# A nanobody against a DNA-binding domain protein

The surface this nanobody covers is largely helical, with an adjoining loop, and mixes charged, polar and hydrophobic side chains. It belongs to a double-stranded DNA-binding domain containing protein from Metakinetoplastina.

Target: MSRVPISEEQAQQMLMKQQAQQDRVDAMNEQREGLLRAFVTAEGRERLKRIEQVKVERAQAVESYIIQSVRQGKLQPPVTDETVREILSQLASQGVEAKSSITFARKRMDDDW

Starting nanobody: EVQLVESGGGVVQPGGSLRLSCAASGFTFSSALMEWVRQAPGKGPEWVSSIYASGRRKLYADSVKGRFTISRDNSKNTLYLQMNSLRPEDTALYYCARGKFSLYGDDGDDFDYSSQGTLVTVSS

In silico complex, binder last:
Amino acid sequence: MSRVPISEEQAQQMLMKQQAQQDRVDAMNEQREGLLRAFVTAEGRERLKRIEQVKVERAQAVESYIIQSVRQGKLQPPVTDETVREILSQLASQGVEAKSSITFARKRMDDDW
Amino acid sequence: EVQLVESGGGVVQPGGSLRLSCAASGFTFSSALMEWVRQAPGKGPEWVSSIYASGRRKLYADSVKGRFTISRDNSKNTLYLQMNSLRPEDTALYYCARGKFSLYGDDGDDFDYSSQGTLVTVSS
């Protein structure tokens, strides 16, 4: 049986990497909030905040859908409260639950075309 | 298992019309956001149109707005695309897809492309 002890320097490097990862996540969350302020009316954002207090994954899925849809030209700003309600209704109908937490590192097989 | 089968493609002259159909199975069609996507030769996929589960909210790409109409018949699990005033630049392989929600904002629209699509050729 063998163990490889980690040095004090290796442990410190792991902590610094963890802090850098958290800093990137925080920056991405701030950018996301800025996009929502730019794209969604105040009333729409208030609705999303109320949903977030109860089902955070549901709110995040709608927010991601809105941001993506504006970028793709599917929705035009300002996204109104009525539109937010319609998107929430569609999500509920489809039974889709978004993965929880904030993950921006992704890869997909998006070269199927 | 999700299955989508497109039909109704063909060769048509500019200004003509075609109606595409998409038969769906393997999921609850009546609850799904459905979309049409097309891919012209040598190009990447291009979103064409979306329709929400109720059939009341419909979205169109600017390039087809006013010419194409998306619709659905939930009792038949079928999605439609009525294409009018067709142009040579509408020539493409057309796919239907189930829309997905994602947490990833810059690339979260993973389409479920399990079909061959239906070819539309617009030529004089």
């Amino acid at each position: 049986m063998s163990r490889v002890p980690i040095s004090e320097e290796q442990a410190q490097q792991m902590l610094m990497k963890q802090q850098a990862q958290q800093d990137r996540v925080d920056a991405m969350n701030e950018q996301r909030e800025g996009l929502l302020r730019a794209f969604v009316t105040a009333e729409g954002r208030e609705r999303l905040k109320r949903i977030e207090q109860v089902k955070v994954e549901r709110a995040q899925a709608v927010e991601s859908y809105i941001i993506q849809s504006v970028r793709q030209g599917k929705l035009q700003p300002p996204v109104t409260d009525e539109t937010v309600r319609e998107i929430l209704s569609q999500l509920a109908s489809q039974g889709v639950e978004a993965k929880s937490s904030i993950t921006f590192a992704r890869k997909r097989m998006d070269d199927d075309w | 298992e999700v299955q989508l089968v497109e039909s109704g493609g063909g060769v048509v002259q500019p200004g003509g019309s075609l109606r595409l159909s998409c038969a769906a199975s393997g999921f609850t069609f009546s609850s799904a956001l459905m979309e049409w996507v097309r891919q012209a030769p040598g190009k990447g996929p291009e979103w064409v149109s979306s329709i929400y589960a109720s059939g009341r909210r419909k979205l169109y790409a600017d390039s087809v707005k006013g010419r194409f109409t998306i619709s659905r018949d939930n009792s038949k699990n079928t999605l439609y695309l009525q294409m009018n005033s067709l142009r040579p630049e509408d020539t493409a392989l057309y796919y239907c897809a189930r829309g997905k929600f994602s947490l990833y904002g810059d690339d979260g629209d993973d389409f479920d492309y399990s079909s061959q699509g239906t070819l539309v050729t617009v030529s004089s």

All structures and binding effects here are computed rather than measured. Numbering is sequential along each chain, with no antibody scheme. Each step changes the nanobody and is compared with the baseline, the best design so far.

## Around target Gln90 and Ser93

Problem 1. Judge Phe101Ile: does predicted binding drop?

Solution. No, it holds about steady, and the baseline stays. Isoleucine keeps the ring's contacts with target Tyr65, Gln90 and Leu91, trading Ile87 for Ala61. A smaller hydrophobic side chain apparently suffices.

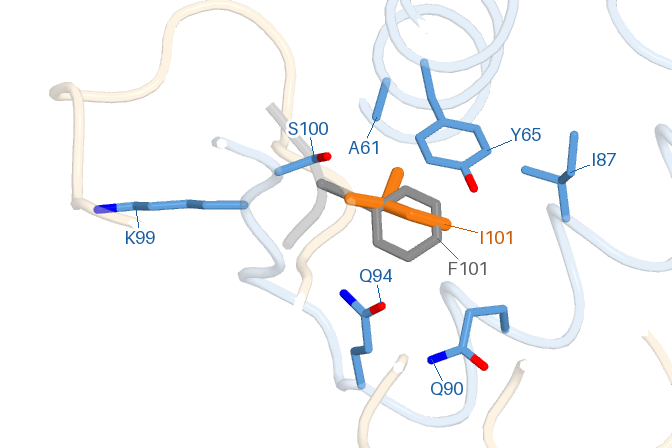
Phe101Ile, old side chain gray and new orange, with target residues including Tyr65 and Gln90 in blue. Throughout, dashed lines are the polar contacts of just the one model drawn; the text counts only contacts that most of the models share.

Problem 2. What is the predicted effect of Ser31Arg, Arg57Thr and Asp106Ser on binding?

Solution. Positive, and this becomes the baseline. Arg31 makes backbone hydrogen bonds to target Gln90 and Ser93, both already partners of the serine. Thr57 gives up a salt bridge to target Glu86, and Ser106 loses a faint contact with target Arg71. These contacts do not explain the gain.

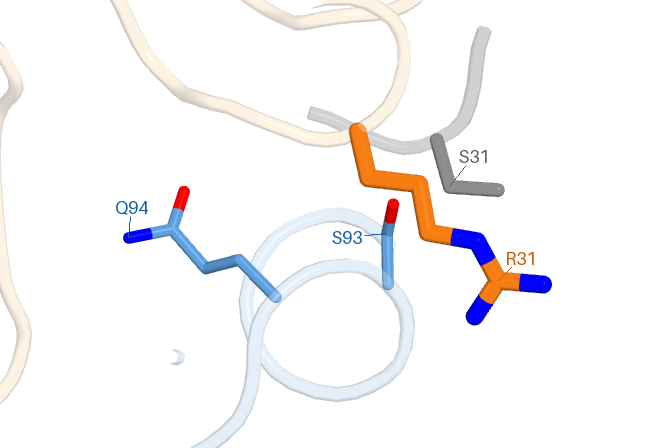
Ser31Arg beside target Ser93 and Gln94.

Problem 3. Do Arg31Gln and Leu59Glu leave the target more firmly bound?

Solution. No, far less firmly in the prediction, which yields no reliable pose. In the baseline, Arg31 bonds to target Gln90 and Ser93, and Leu59 rests against target Leu75. A charge beside that leucine may be costly, but neither change is isolated.

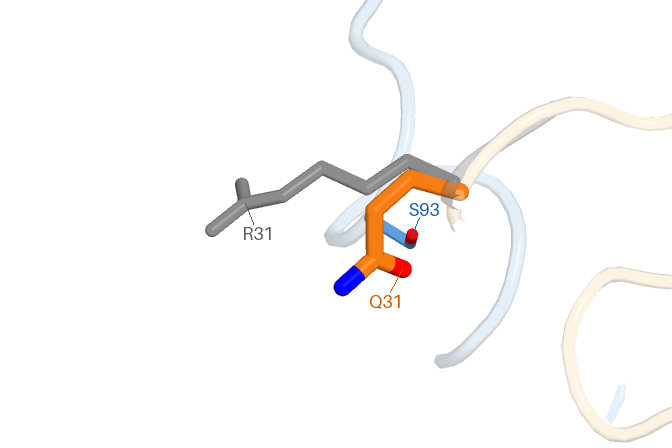
Arg31Gln near target Ser93, overlaid on the baseline pose.

## From target Glu97 to Tyr65

Problem 4. Give a verdict on Leu33Asn, Thr57Arg and Lys100Phe: tighter, looser or the same?

Solution. Far looser, as modelled, with no dependable placement. Leu33 had lain against target Tyr65 and Gln90, and Lys100 against target Glu97. The starting design accommodates Arg57, so suspicion falls on the other two changes.

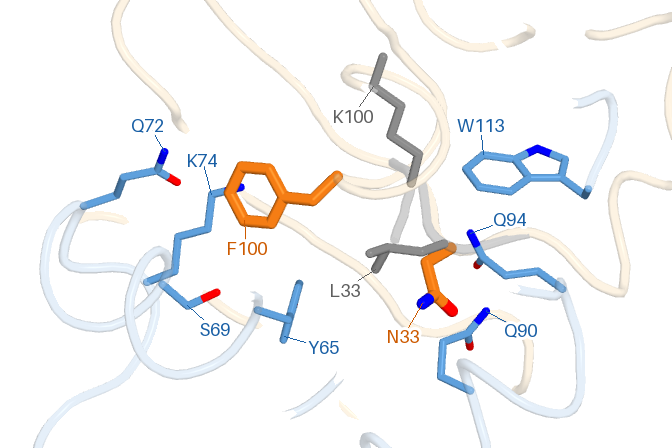
Lys100Phe and Leu33Asn on the baseline pose, with target Tyr65, Gln90 and Gln94.

Problem 5. Does Lys100Met strengthen, weaken or preserve binding?

Solution. It weakens it, by this estimate. Lysine lies against target Glu97, whereas methionine only grazes target Gln94. Both are long and flexible, so the positive charge may be what suits this acidic neighbour.

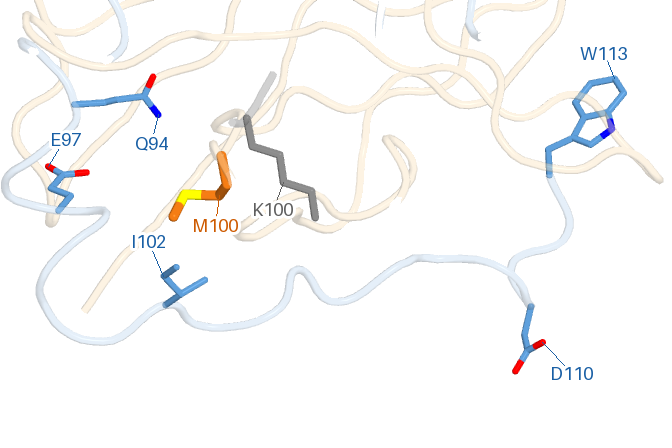
Lys100Met with target Gln94 and Glu97.

Problem 6. Characterise the outcome of Arg31Ser, Ala53Pro and Lys100Phe.

Solution. Predicted binding is severely impaired, and no trustworthy pose emerges. Arg31 and Ala53 had made backbone hydrogen bonds to target Gln90. Proline restricts the backbone and lacks an amide hydrogen, which could disturb that arrangement, though losing Lys100 may also contribute.

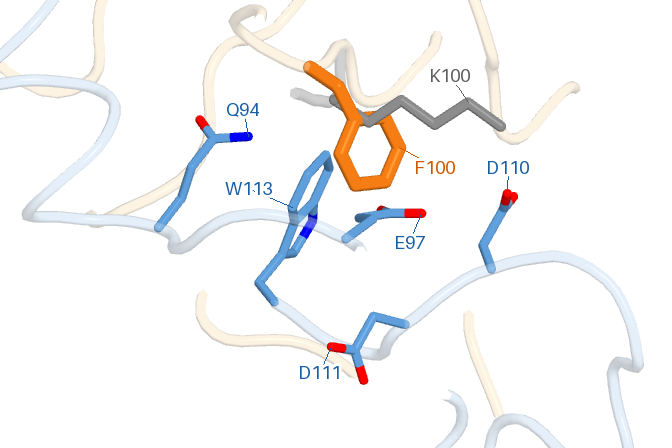
Lys100Phe on the baseline pose, near target Gln94 and Glu97.

Problem 7. Judge Tyr52Asn, Lys100Ile and Ser102Asn: does predicted binding drop?

Solution. Yes, steeply, leaving no credible pose. Ser102 had only glancing contacts, but Tyr52 had covered target Glu86, Ile87 and Gln90. Asparagine is probably too small to replace that ring, and Lys100 is again lost.

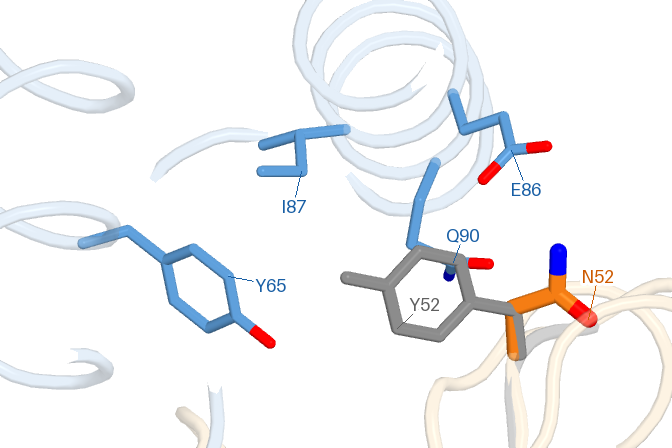
Tyr52Asn on the baseline pose, with target Tyr65, Glu86, Ile87 and Gln90.

## Target Glu86 and the interface rim

Problem 8. How do Thr57Leu and Phe101Ile affect predicted binding?

Solution. Positively, and both enter the baseline. Leu57 settles against target Glu86, which threonine scarcely reached, and binder Ser54 and Arg56 also engage it as the pose shifts. Ile101 keeps the ring's packing partners, although binder Leu33 and Gly99 lose hydrogen bonds to target Gln94. Phe101Ile alone was neutral earlier, suggesting that Leu57 or the pairing helps.

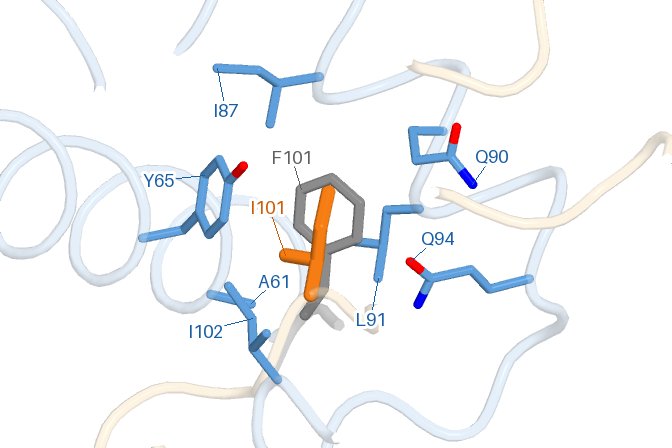
Phe101Ile among target Tyr65, Ile87, Gln90 and Leu91.

Problem 9. Is the target held more firmly with Arg31His, Leu33Gln and Tyr104Gly?

Solution. No, less firmly, as computed. His31 and Gln33 both retain contact with target Gln90, and position 104 has no steady partner before or after. The contacts leave this loss unexplained.

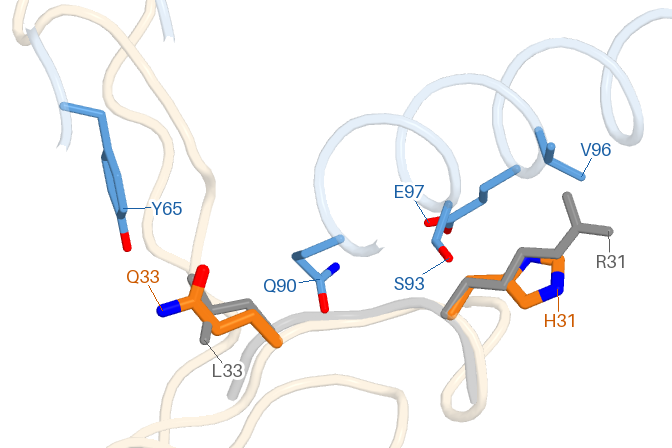
Arg31His and Leu33Gln with target Tyr65, Gln90 and Ser93.

Problem 10. Give a verdict on Tyr104Ser: tighter, looser or the same?

Solution. About the same in the prediction, so tyrosine stays. Neither side chain holds a lasting target contact, which suggests the ring is dispensable.

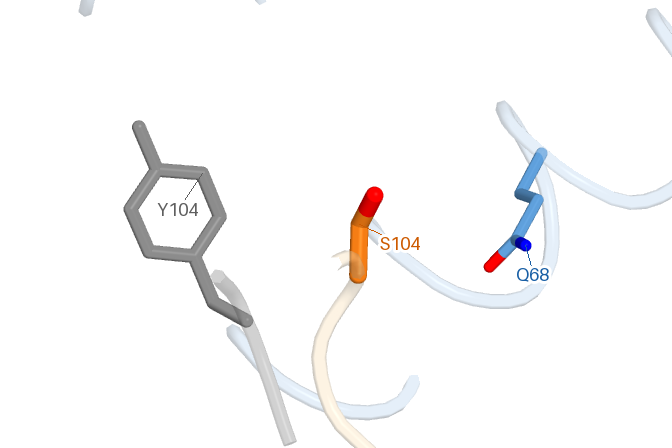
Tyr104Ser near target Gln68, with the old binder overlaid on the new pose.

Problem 11. Do Arg56Lys, Phe111Ile and Asp112Met strengthen, weaken or preserve binding?

Solution. They preserve it, by this estimate, and are not kept. Lys56 still leans on target Glu86 without arginine's salt bridge, so that bridge seems optional. Binder positions 111 and 112 have no steady contacts either way.

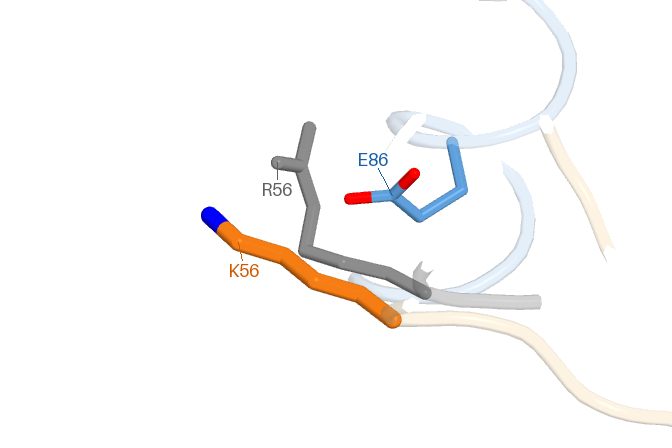
Arg56Lys beside target Glu86.

Problem 12. Characterise the outcome of Leu103Gln.

Solution. Predicted binding is essentially unchanged, and leucine remains. It brushes target Glu57 and Ala61, while glutamine sits more fully against Ala61 to no evident benefit.

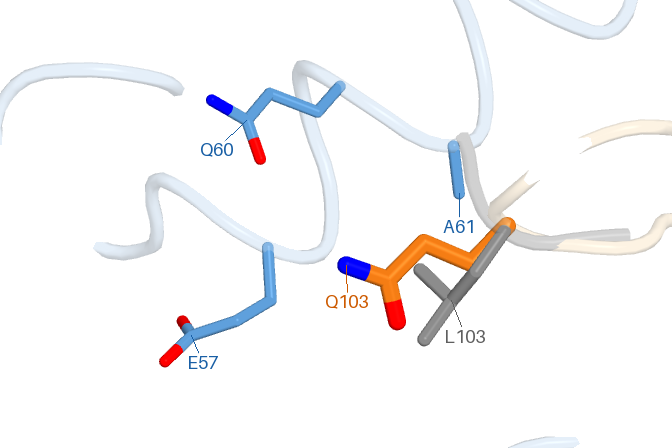
Leu103Gln near target Glu57, Gln60 and Ala61, with the old binder on the new pose.

## The patch at target Tyr65 and Ile87, and its edges

Problem 13. Judge Tyr52Phe: does predicted binding drop?

Solution. No, it climbs, giving a new baseline. Removing the hydroxyl costs a hydrogen bond to target Tyr65, but the ring still presses on Tyr65, Ile87 and Gln90, and adds Glu86. Burying a hydroxyl means stripping away water, a cost this bond may not have repaid.

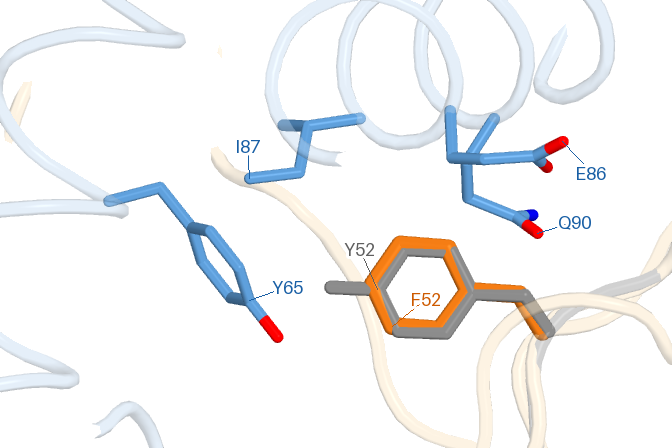
Tyr52Phe against target Tyr65, Glu86, Ile87 and Gln90.

Problem 14. Do Leu59Gln and Ile101Gln give a firmer hold than the baseline?

Solution. No, a weaker one is predicted. Gln59 leaves target Leu75 and hydrogen-bonds to the backbone of target Lys74. Gln101 loses isoleucine's packing against target Tyr65, Gln90 and Leu91. Polar amides probably suit these hydrophobic contacts poorly, though the two effects cannot be separated.

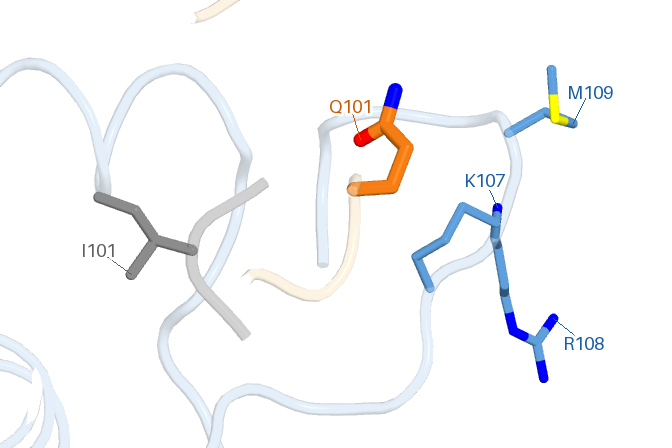
Ile101Gln with target Lys107, Arg108 and Met109, the old binder overlaid on the new pose.

Problem 15. Give a verdict on Ser102Tyr: tighter, looser or the same?

Solution. Much the same, as modelled, so serine stays. Both residues merely skim target Ala61, and the added ring finds no firm partner.

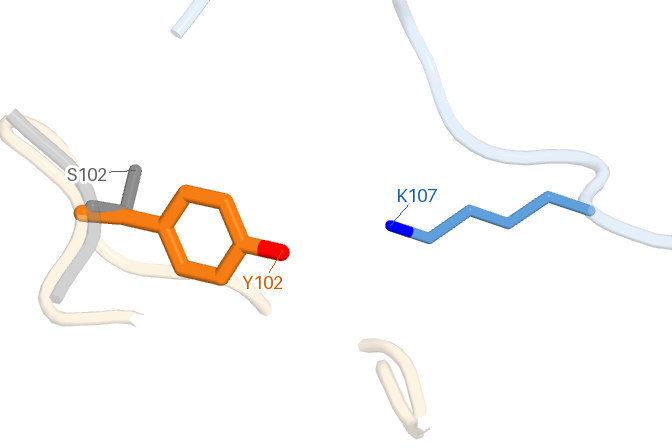
Ser102Tyr near target Lys107, with the old binder on the new pose.

Problem 16. Does Phe52Glu strengthen, weaken or preserve binding?

Solution. It weakens it greatly, by this estimate, and no convincing pose remains. The ring had covered target Tyr65 and Ile87. Glutamate likely forfeits that packing while bringing a repelling charge close to target Glu86.

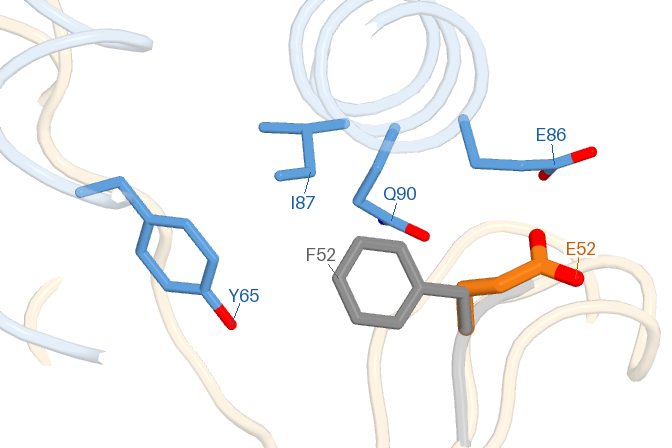
Phe52Glu on the baseline pose, with target Tyr65, Glu86, Ile87 and Gln90.

Problem 17. What is your best estimate for Ser102Tyr, Tyr104Lys and Asp107Leu?

Solution. Predicted binding is preserved, and the baseline stands. Position 104 trades target Lys99 for Trp113, Tyr102 just reaches target Ala61, and binder position 107 remains without a steady partner. This stretch appears tolerant.

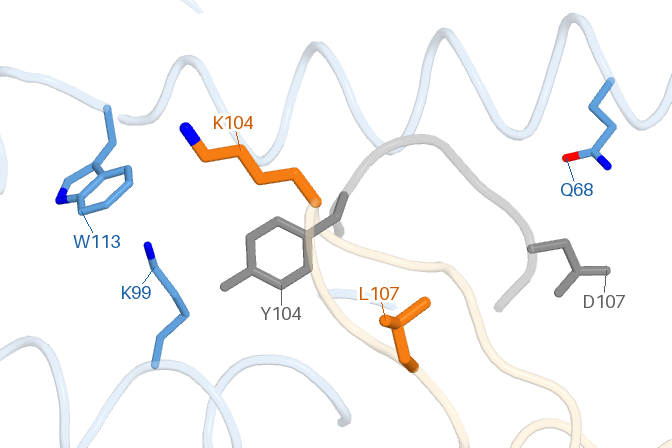
Tyr104Lys and Asp107Leu with target Gln68, Lys99 and Trp113.

Problem 18. Characterise the outcome of Phe52Asn and Leu59Ile.

Solution. Computed binding is greatly impaired. Asn52 hydrogen-bonds to target Glu86 but loses all the ring's packing. Ile59 keeps target Leu75 and adds Lys74, making the missing ring the likelier cause.

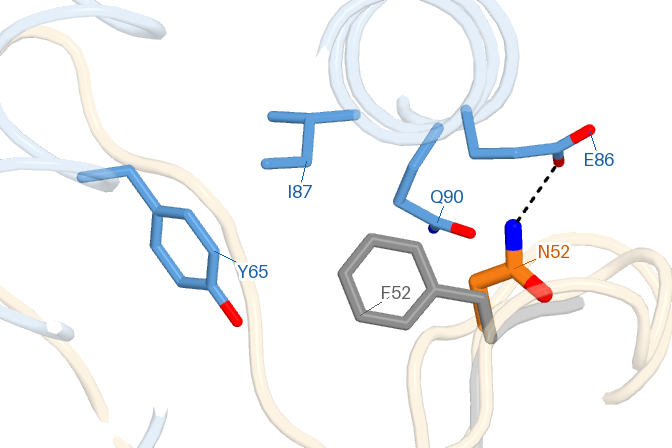
Phe52Asn with target Tyr65, Glu86, Ile87 and Gln90.

## The whole interface

The best design comes from step 13 and is predicted to bind far better than the start. It carries Ser31Arg, Tyr52Phe, Arg57Leu, Phe101Ile and Asp106Ser.

Final nanobody: EVQLVESGGGVVQPGGSLRLSCAASGFTFSRALMEWVRQAPGKGPEWVSSIFASGRLKLYADSVKGRFTISRDNSKNTLYLQMNSLRPEDTALYYCARGKISLYGSDGDDFDYSSQGTLVTVSS

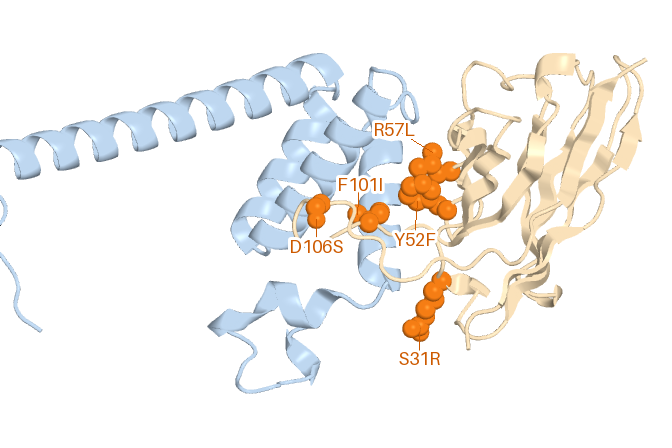
The final complex, target pale blue and binder pale orange, with side chains that differ from the start as orange spheres.

The predictions favor a hydrophobic core on the binder: phenylalanine at 52 over target Tyr65 and Ile87, and isoleucine or phenylalanine at 101 against target Tyr65 and Leu91. Lysine is preferred at 100. In the best design, binder Arg31, Leu33 and Ala53 surround target Gln90, while Ser54, Arg56 and Leu57 meet target Glu86. Binder Glu35, Trp47 and Leu59 cover the target loop at Lys74 and Leu75, although no step isolates these supporting contacts.

Binder positions 102 to 104 accept varied side chains with little predicted effect. The changes to avoid are a small polar or acidic residue at 52, a hydrophobic replacement at 100 and, less certainly, polar residues at 33, 59 and 101.